# Designing a nanobody against UPF0122 protein H8S62_02485

The target is UPF0122 protein H8S62_02485 from Eubacteriales.

Target sequence: MKNQAFRMALLFDFYGDMLTDRQKEFFDLYYNEDLSLSEIAENYGITRQGVRDVIVRAEGIMQELEDKTGIIRRFQRMQEQFSDIERAADGILAINSEHSYDSDIETLATEIKDAVSLMKQE

Starting nanobody, numbered sequentially along the chain: QVQLVETGGGSVQAGDSLTLSCAASERTDSLLVIGWYRQVPGKEREPVAALSNFNGRTNYADSVEGRFTISRDNAKNTMYLRMSSLKPEDTAVYYCAALKYIDSPSDFDYWGQGTQVTVSS

Predicted structure:
């Protein structure tokens, strides 16, 4: 497994479509298919360094996009917030069931959980 | 700063099962990737399993696929590696790891201290 493989897979999931076709192809072969630089170079009739240069450029493009847009970092914060809301709704359900039970409270807390569940799928 | 502490290591016989746990000092639902690595003395640390928190995707080393399962319980801030059908080749120090920051220069920002797993034939 290549160094940085998981971090690079995350960047590619969000920004891969911003790369040229050659960059996407070499990146995917190197990180996802786990081919060596030499194997890719042989398949494409170019030098090992030429393959490395394409991949390094692709890595830099995707990292710069995240540095400037912060889309992955924002997504990470959103997932934390969704989890907090779910936890709070579960707390409401638990208190309701242990005290003066109210079916309207149960319905509202369940609706909150359902809404968050849908947002986590997007 | 995330602190990771592995437990559950030990000595077992080939064919046995063992579950490793990794307790985190802060919420695990804030982590991007969680993983398990192992190291045989004198060799480089190698990946075993990883779980991407944002889409639930798992990856396993070929040598453990079908035998090992990575999982997490975010309510307990704990990650797990369930190991079944253990082989002597699985003998190693096992480390849990976490990636919190997407701009990290490596795959993982935090590492546990390691726990020894020994599988006798």
């Amino acid at each position: 497994m290549k160094n940085q493989a998981f971090r690079m897979a995350l960047l590619f999931d969000f920004y891969g479509d911003m790369l040229t076709d050659r960059q996407k192809e070499f990146f995917d072969l190197y990180y996802n298919e786990d081919l060596s630089l030499s194997e890719i170079a042989e398949n494409y009739g170019i030098t090992r360094q030429g393959v490395r240069d394409v991949i390094v450029r692709a890595e830099g493009i995707m990292q710069e996009l995240e540095d400037k847009t912060g889309i992955i970092r924002r997504f990470q914060r959103m997932q934390e917030q969704f989890s907090d809301i779910e936890r709070a709704a579960d707390g409401i359900l638990a208190i309701n069931s242990e005290h003066s039970y109210d079916s309207d409270i149960e319905t509202l807390a369940t609706e909150i959980k359902d809404a968050v569940s849908l947002m986590k799928q997007e | 700063q995330v602190q990771l502490v592995e437990t559950g290591g030990g000595s077992v016989q080939a064919g046995d099962s063992l579950t490793l746990s990794c307790a985190a000092s802060e919420r695990t639902d804030s982590l991007l990737v969680i993983g398990w690595y192992r190291q045989v003395p004198g060799k480089e640390r190698e990946p075993v399993a990883a779980l991407s928190n944002f889409n639930g995707r798992t990856n396993y080393a070929d040598s453990v696929e079908g035998r090992f399962t990575i999982s997490r319980d975010n309510a307990k801030n704990t990650m797990y590696l369930r190991m079944s059908s253990l082989k002597p080749e699985d003998t190693a120090v096992y480390y849990c790891a976490a990636l919190k920051y997407i701009d990290s220069p490596s795959d993982f920002d935090y590492w546990g201290q390691g726990t020894q797993v020994t599988v006798s034939s």

All structures and outcomes here are computed predictions, and none has been confirmed by experiment.

## The binder loops and the target helices

Trial 1 changes the binder by Arg27→His and Ile102→Leu. Arg27 bonds to target Asp84 and the Glu80 backbone, near the like-charged Arg87. Ile102 packs against target Leu10, Leu11, Glu66, Ile72 and Arg73 and bonds through its backbone to Arg7. Predicted binding deteriorates relative to the baseline, the best design so far, so neither change is kept. His27 hydrogen-bonds to target Asp84 and Arg87, while Leu102 keeps its backbone bond but loses target Leu10, Leu11 and Arg73. Isoleucine branches nearer the backbone than leucine and may fit this pocket better, though the lost salt bridge could also matter.

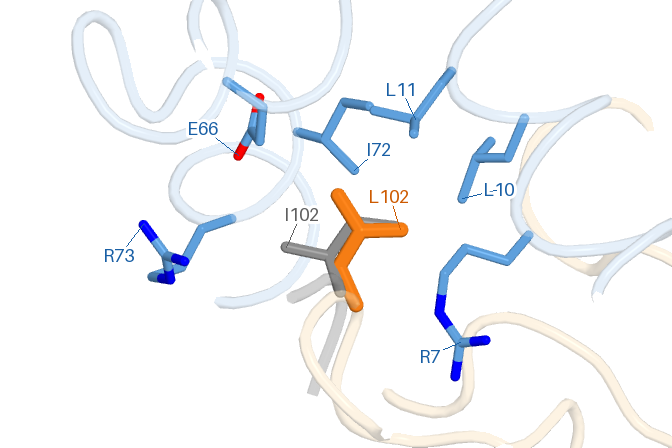
Ile102→Leu is shown among target Arg7, Leu10, Leu11, Glu66, Ile72 and Arg73, with the old side chain gray, the new one orange and target residues blue. Each close-up shows one of several predicted models, with close polar atoms joined by dashes; a bond that most other predictions lack is treated as absent in the text.

Trial 2 combines Phe54→Tyr, Lys100→Asp, Ser104→Leu and Ser106→Leu. Phe54 rests on target Leu10, Phe14 and Phe75. The backbones of Lys100 and Ser104 bond to target Gln76 and Arg7 respectively, and Ser106 grazes Arg7. These changes seem to diminish predicted affinity sharply and are dropped. The variant has no reliable modelled position on the target. Reversing the charge at binder position 100 is one possible cause, but cannot be separated from the others.

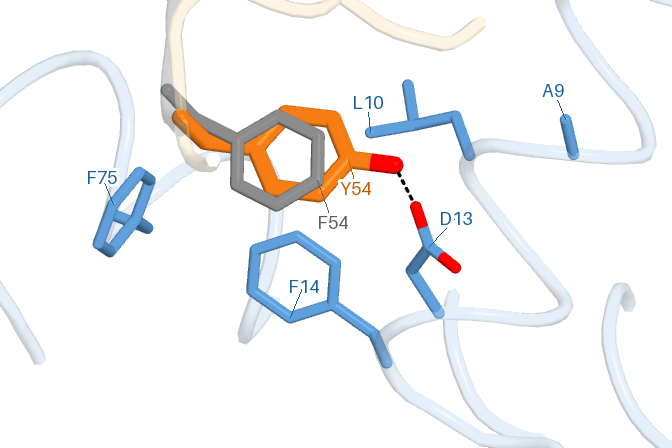
Phe54→Tyr is shown with target Ala9, Leu10, Asp13, Phe14 and Phe75.

Trial 3 makes Lys100→Ser and Asp107→Arg. Lys100 has its backbone bond to target Gln76, while Asp107 hydrogen-bonds to the backbone of target Gln4, Ala5 and Arg7 and packs against Gln4 and Phe6. Computed binding strength is far lower than for the baseline, which stays. No dependable complex emerges. The exposed backbone NH groups at the start of a helix welcome a carboxylate, and a long, positive arginine is probably a poor substitute.

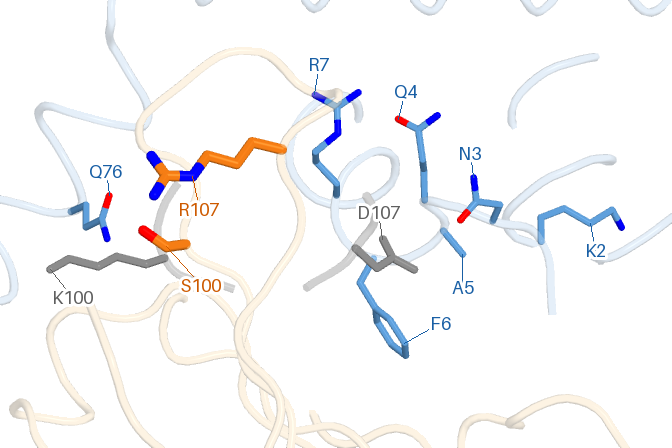
Asp107→Arg and Lys100→Ser are laid onto the earlier design's pose, beside target Gln4, Ala5, Phe6, Arg7 and Gln76.

Trial 4 brings Leu31→Met and Leu32→Ala. Leu31 only brushes target Gln76, whereas Leu32 packs against both Leu10 and Gln76. For this variant, predicted binding deteriorates greatly, and it is set aside. Its placement on the target is uncertain. Trimming Leu32 to a methyl group could leave a gap in the interface, making it the likelier cause.

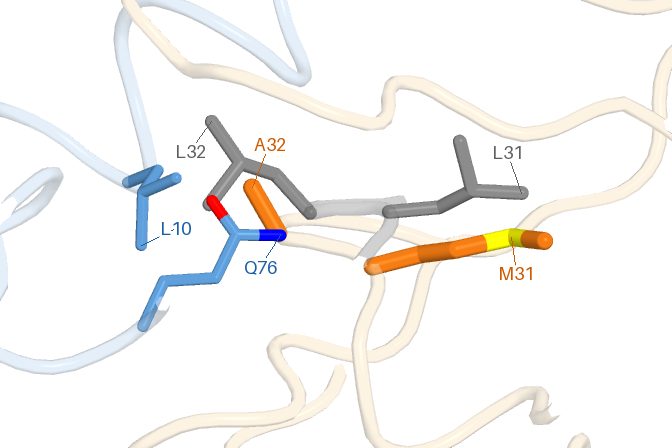
Leu32→Ala and Leu31→Met are shown with target Leu10 and Gln76.

## CDR2 and its neighbouring loops

Trial 5 pairs Ser52→Arg with Phe54→His. Ser52 hardly reaches target Leu10, and Phe54 lies on Leu10, Phe14 and Phe75. The pair seems to enhance predicted affinity, and both changes enter the baseline. Arg52 forms a salt bridge with target Asp13 and a hydrogen bond to the Ala9 backbone. His54 also bonds to Asp13 while retaining contact with target Phe14 and Phe75. Together they plausibly suit a patch where an acid borders aromatic rings.

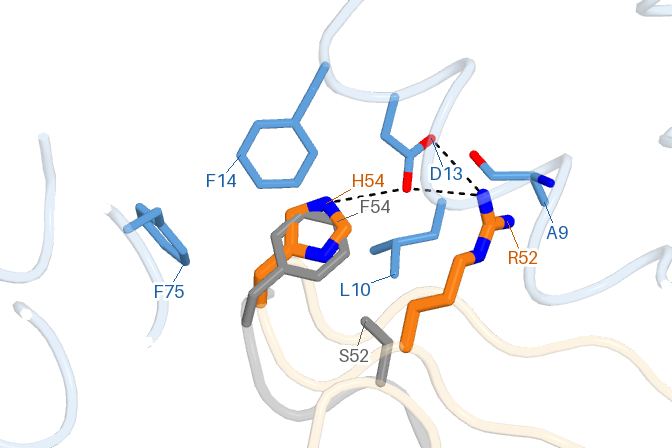
Phe54→His and Ser52→Arg are shown with target Ala9, Leu10, Asp13, Phe14 and Phe75.

Trial 6 tests Ser30→Glu and Asn59→Leu. Ser30 packs against target Glu80 and bonds through its backbone to Gln76, and Asn59 touches target Phe6. Predicted binding strength is about level with the baseline, so neither is adopted. Glu30 gains a hydrogen bond to target Ser83 but puts a negative charge near Glu80. Leu59 adds contact with target Met1 and Asn32, while binder Arg52 and Asp107 each lose a bond to the target backbone. Gains and costs may cancel.

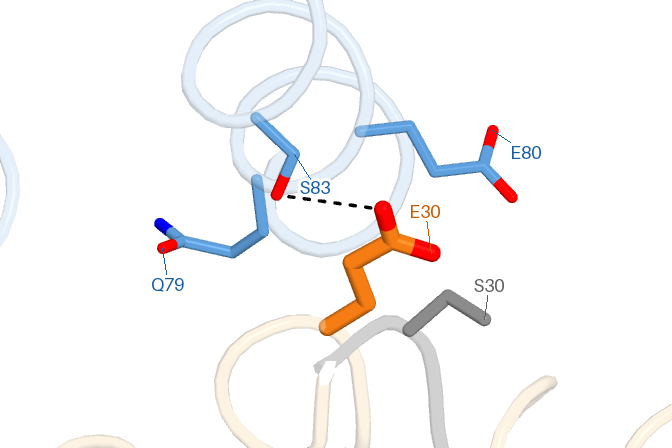
Ser30→Glu is shown with target Gln79, Glu80 and Ser83.

Trial 7 combines Leu32→Ile, His54→Trp, Leu99→Arg and Asp107→Ser. Leu32 packs against target Leu10, Ile72 and Gln76, and His54 meets Asp13, Phe14 and Phe75. Leu99 skims target Leu10, and Asp107 bonds to the target backbone from Gln4 to Arg7. Modelled binding deteriorates, and the baseline stands. The binder shifts: Ile32 keeps only target Gln76, Trp54 moves onto Ala9 and Leu10, and Arg99 makes little contact. Ser107 loses the aspartate's hydrogen bonds. Weakening several anchors at once probably explains the decline.

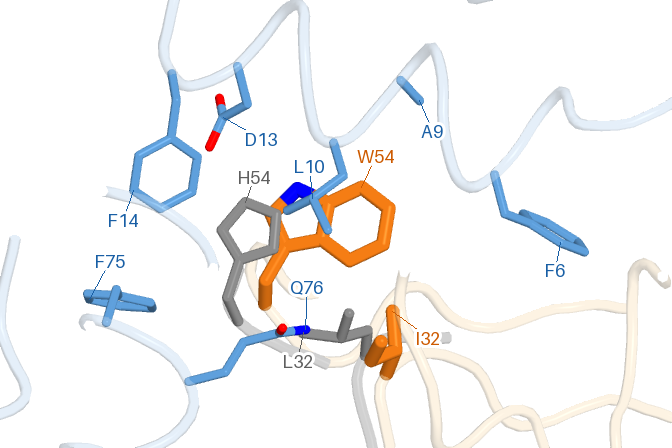
His54→Trp and Leu32→Ile are shown with target Phe6, Ala9, Leu10, Asp13, Phe14, Phe75 and Gln76.

Trial 8 makes His54→Tyr and Pro105→Asp. His54 bonds to target Asp13 beside Phe14 and Phe75, and the Pro105 backbone bonds to target Gln4. The pair seems to diminish computed affinity and is discarded. Tyr54 preserves the histidine's contacts, but binder Arg52 loses its bond to target Ala9 and its packing on Asp13. Asp105 barely reaches target Gln4. The larger ring may crowd Arg52, or removing proline may loosen CDR3.

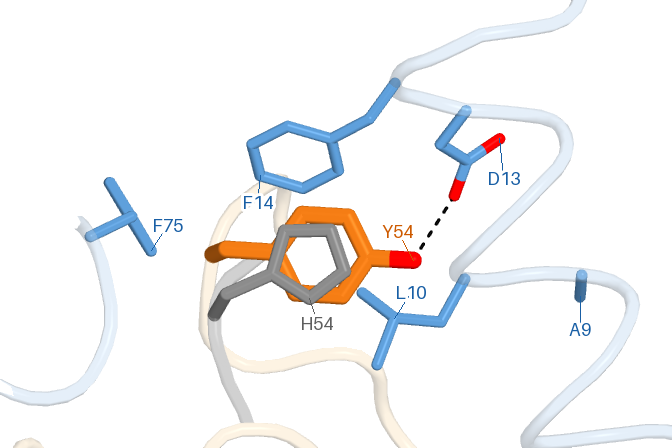
His54→Tyr is shown with target Ala9, Leu10, Asp13, Phe14 and Phe75.

## CDR1 and the edges of the interface

Trial 9 introduces Ser30→Thr and Val33→Leu. Ser30 contacts target Gln76 and Glu80, while Val33 now only grazes target Phe6 and Leu10. Predicted binding strength is higher than for the baseline, and both changes are carried forward. Thr30 retains the serine's contacts, Leu33 packs against target Phe6, and binder Lys100 gains packing on target Gln76. Each change adds just one carbon, which may fill spare room without disturbing the loop.

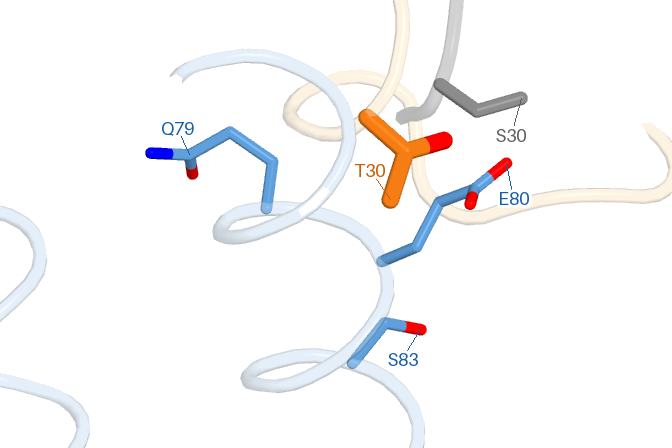
Ser30→Thr is shown with target Gln79, Glu80 and Ser83.

Trial 10 combines Leu32→Phe, Leu33→Phe, Arg52→Lys and Phe108→Tyr. Leu32 sits against target Leu10, Ile72 and Gln76, Arg52 pairs with target Asp13 and touches Ala9, and Leu33 and Phe108 both touch target Phe6. Predicted binding deteriorates severely, so none is retained. No trustworthy arrangement of the complex is found. Adjacent phenylalanines may overfill the space, and lysine offers fewer hydrogen bonds than arginine, but the cause is unresolved.

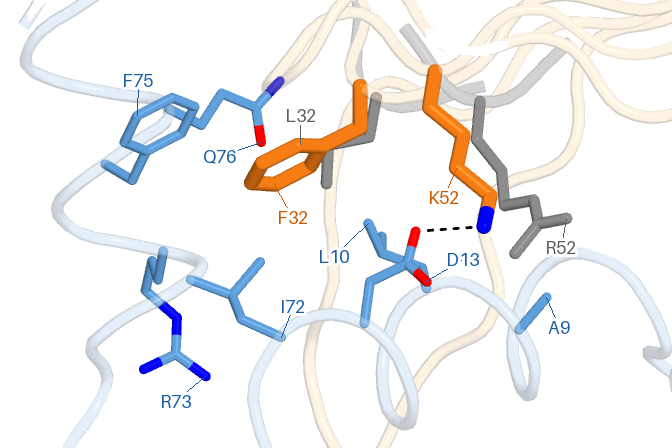
Leu32→Phe and Arg52→Lys are shown with target Ala9, Leu10, Asp13, Ile72, Phe75 and Gln76.

Trial 11 makes Arg27→Gln, Asp29→Ser, Arg57→Lys and Ser104→Asn. In the current baseline, Arg27 touches target Ser83 and pairs with Glu86 but lies near Lys120, while Asp29 pairs with Lys120 but lies near Glu86. Arg57 brushes target Asp13, and the Ser104 backbone bonds to target Arg7. The set seems to enhance predicted affinity and joins the baseline whole. Gln27 still touches target Ser83, Ser29 and Lys57 make little or no contact, and Asn104 keeps the backbone bond. Binder Arg52 gains packing on target Leu10. Neutral residues may suit this mixed-charge edge, where each salt bridge comes with a repulsion.

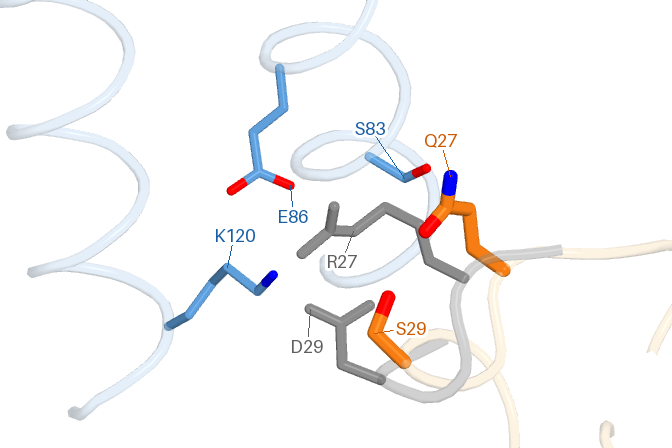
Arg27→Gln and Asp29→Ser are shown with target Ser83, Glu86 and Lys120.

## Charged and packing positions across the loops

Trial 12 tests Ser29→Glu, Arg52→Glu, Lys100→Arg and Asp107→Gly. Ser29 grazes target Gln79 and Lys120. Arg52 and Lys100 form salt bridges with target Asp13 and Glu80 respectively, and Asp107 bonds to the target backbone from Ala5 to Arg7. Computed binding strength is lower than for the baseline, and the variant is dropped. Arg100 preserves its salt bridge, but Glu52 faces the like charge of target Asp13, and Gly107 makes almost no contact. Glu29 again sits between target Lys120 and Glu86. The losses at binder positions 52 and 107 are the likeliest causes.

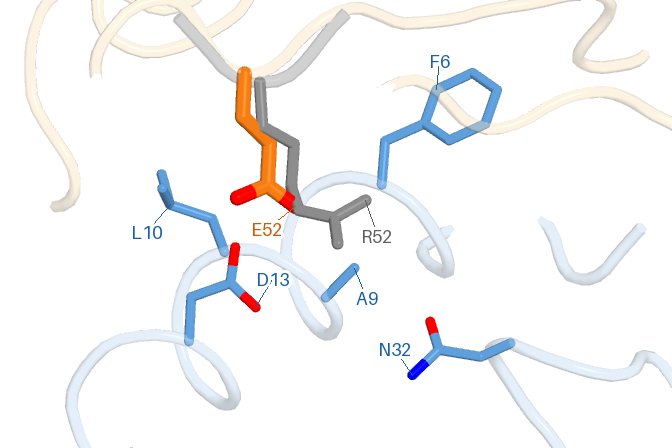
Arg52→Glu is shown with target Phe6, Ala9, Leu10, Asp13 and Asn32.

Trial 13 pairs Leu32→Arg with Lys100→Asn. Leu32 is lodged against target Leu10, Ile72 and Gln76, and Lys100 packs on target Gln76 while pairing with Glu80. Predicted binding deteriorates steeply, leaving the baseline in place. The variant cannot be positioned with confidence. It would put a charge on a largely nonpolar patch and remove a salt bridge, and either could be costly.

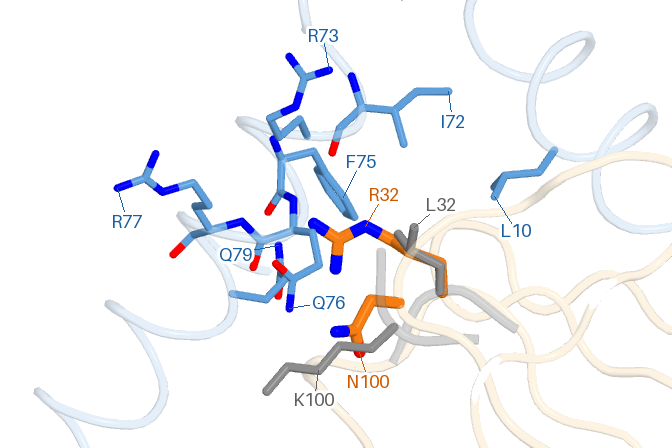
Leu32→Arg and Lys100→Asn are laid onto the earlier design's pose, near target Leu10, Ile72, Arg73, Phe75, Gln76 and Gln79.

Trial 14 combines Thr30→Ser, His54→Phe, Asn104→Ser and Ser106→Leu. Thr30 contacts target Gln76, Gln79 and Glu80, and His54 meets Asp13, Phe14 and Phe75. The Asn104 backbone bonds to target Arg7, and Ser106 skims Gln4 and Arg7. These changes seem to diminish modelled affinity and are not kept. Phe54 leaves target Asp13 and Phe14 for Gln76 and Gln79, still touching Phe75. Ser30 loses target Gln79 but bonds to Glu80, while Ser104 and Leu106 alter little. The result fits a preference for a small polar ring at binder position 54, without isolating it.

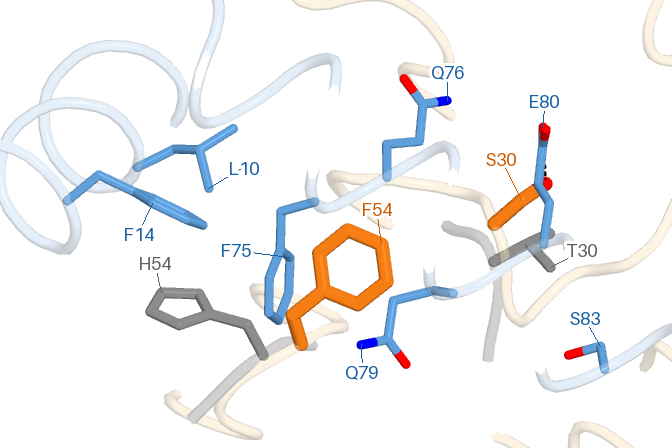
His54→Phe and Thr30→Ser are shown with target Leu10, Phe14, Phe75, Gln76, Gln79 and Glu80.

Trial 15 makes Thr30→Ile, Leu32→Tyr, Asn59→Tyr and Lys100→Glu. Thr30 touches target Gln76, Gln79 and Glu80, Leu32 touches Leu10, Ile72 and Gln76, and Asn59 touches Phe6. Lys100 meets target Gln76 and Glu80. Predicted binding strength is lower than for the baseline, which remains. Both tyrosines keep their predecessors' contacts, so binder position 32 can physically hold a ring. Ile30 loses target Gln79, and Glu100 has no stable contact. An acid facing target Glu80 is a plausible liability.

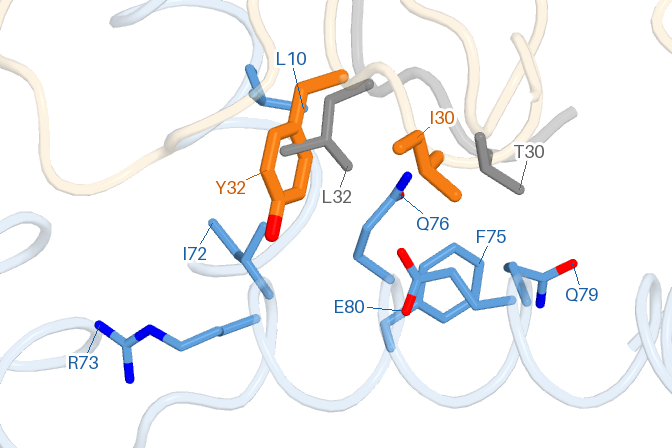
Leu32→Tyr and Thr30→Ile are shown with target Leu10, Ile72, Gln76, Gln79 and Glu80.

Trial 16 brings Ser106→Arg and Phe108→Asn. Ser106 lightly touches target Gln4 and Arg7, and Phe108 packs against target Phe6. Predicted binding persists roughly unchanged, and the baseline is retained. Arg106 only grazes target Arg7, Asn108 makes no lasting contact, and binder Tyr101 loses target Gln76 and Glu80. The contacts do not explain the even outcome, though it suggests the Phe108 ring is dispensable.

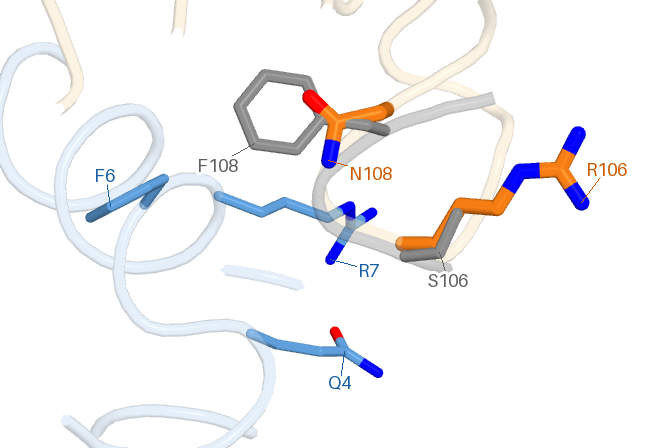
Ser106→Arg and Phe108→Asn are shown with target Gln4, Phe6 and Arg7.

Trial 17 combines Arg52→Thr, His54→Tyr, Lys100→Asp and Ile102→Lys. Arg52 and His54 both bond to target Asp13, Lys100 pairs with target Glu80, and Ile102 occupies the pocket around target Leu10, Leu11 and Ile72. The set seems to diminish predicted affinity greatly and is discarded. The binder moves, and Lys102 abandons the pocket to pair with target Glu80. Asp100 bonds to target Gln76 but sits near Glu80's like charge. Thr52 loses contact, although Tyr54 still bonds to target Asp13. Losing the nonpolar anchor along with both original salt bridges probably accounts for the large drop.

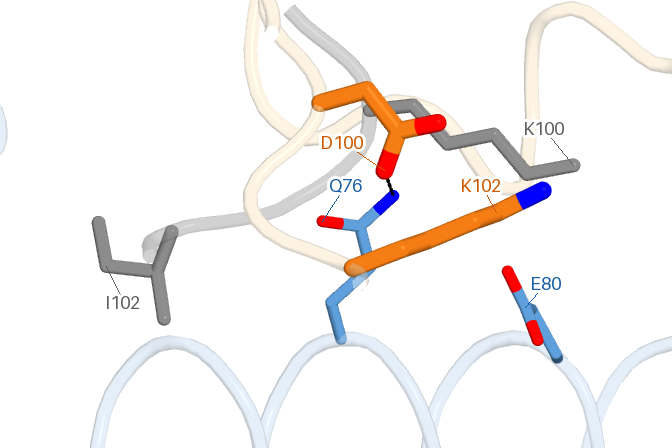
Ile102→Lys and Lys100→Asp are shown with target Gln76 and Glu80, with the old binder laid onto the new pose.

## The whole interface

The best design is the trial 11 variant, carrying Arg27→Gln, Asp29→Ser, Ser30→Thr, Val33→Leu, Ser52→Arg, Phe54→His, Arg57→Lys and Ser104→Asn. It is predicted to bind far better than the starting nanobody, with a confidently modelled interface.

Final sequence: QVQLVETGGGSVQAGDSLTLSCAASEQTSTLLLIGWYRQVPGKEREPVAALRNHNGKTNYADSVEGRFTISRDNAKNTMYLRMSSLKPEDTAVYYCAALKYIDNPSDFDYWGQGTQVTVSS

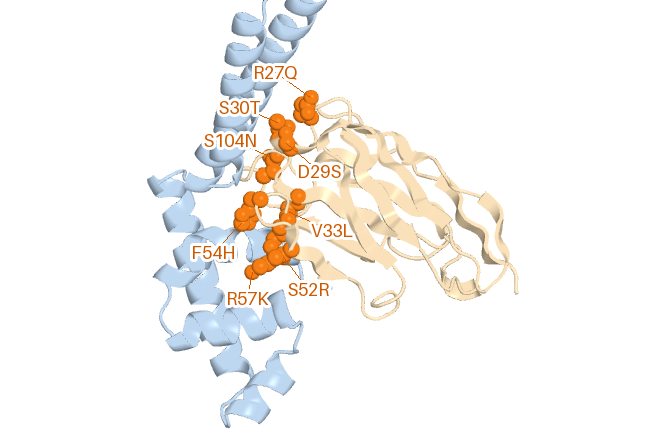
The final complex is shown with the target pale blue, the binder pale orange and side chains that differ from the start as orange spheres.

Because every trial bundles changes, each position's role is an inference. The predictions favor a centre of aliphatic binder side chains: Ile102 among target Leu10, Leu11 and Ile72, Leu32 against Leu10, Ile72 and Gln76, and Leu33 on Phe6 and Leu10.

Around that centre, they favor matched polar groups. Target Asp13 is best served by binder Arg52 together with the compact, hydrogen-bonding His54. Target Glu80 pairs with binder Lys100, with Thr30 alongside, and the target backbone from Ala5 to Arg7 suits the carboxylate of binder Asp107. Near target Glu86 and Lys120, neutral residues such as binder Gln27 and Ser29 appear preferable, while binder positions 106 and 108 look more forgiving.

The predictions argue against acids at binder positions 52 and 100, charges at 32 and 102, larger rings at 54, shrinking or reshaping Leu32, and giving up Asp107.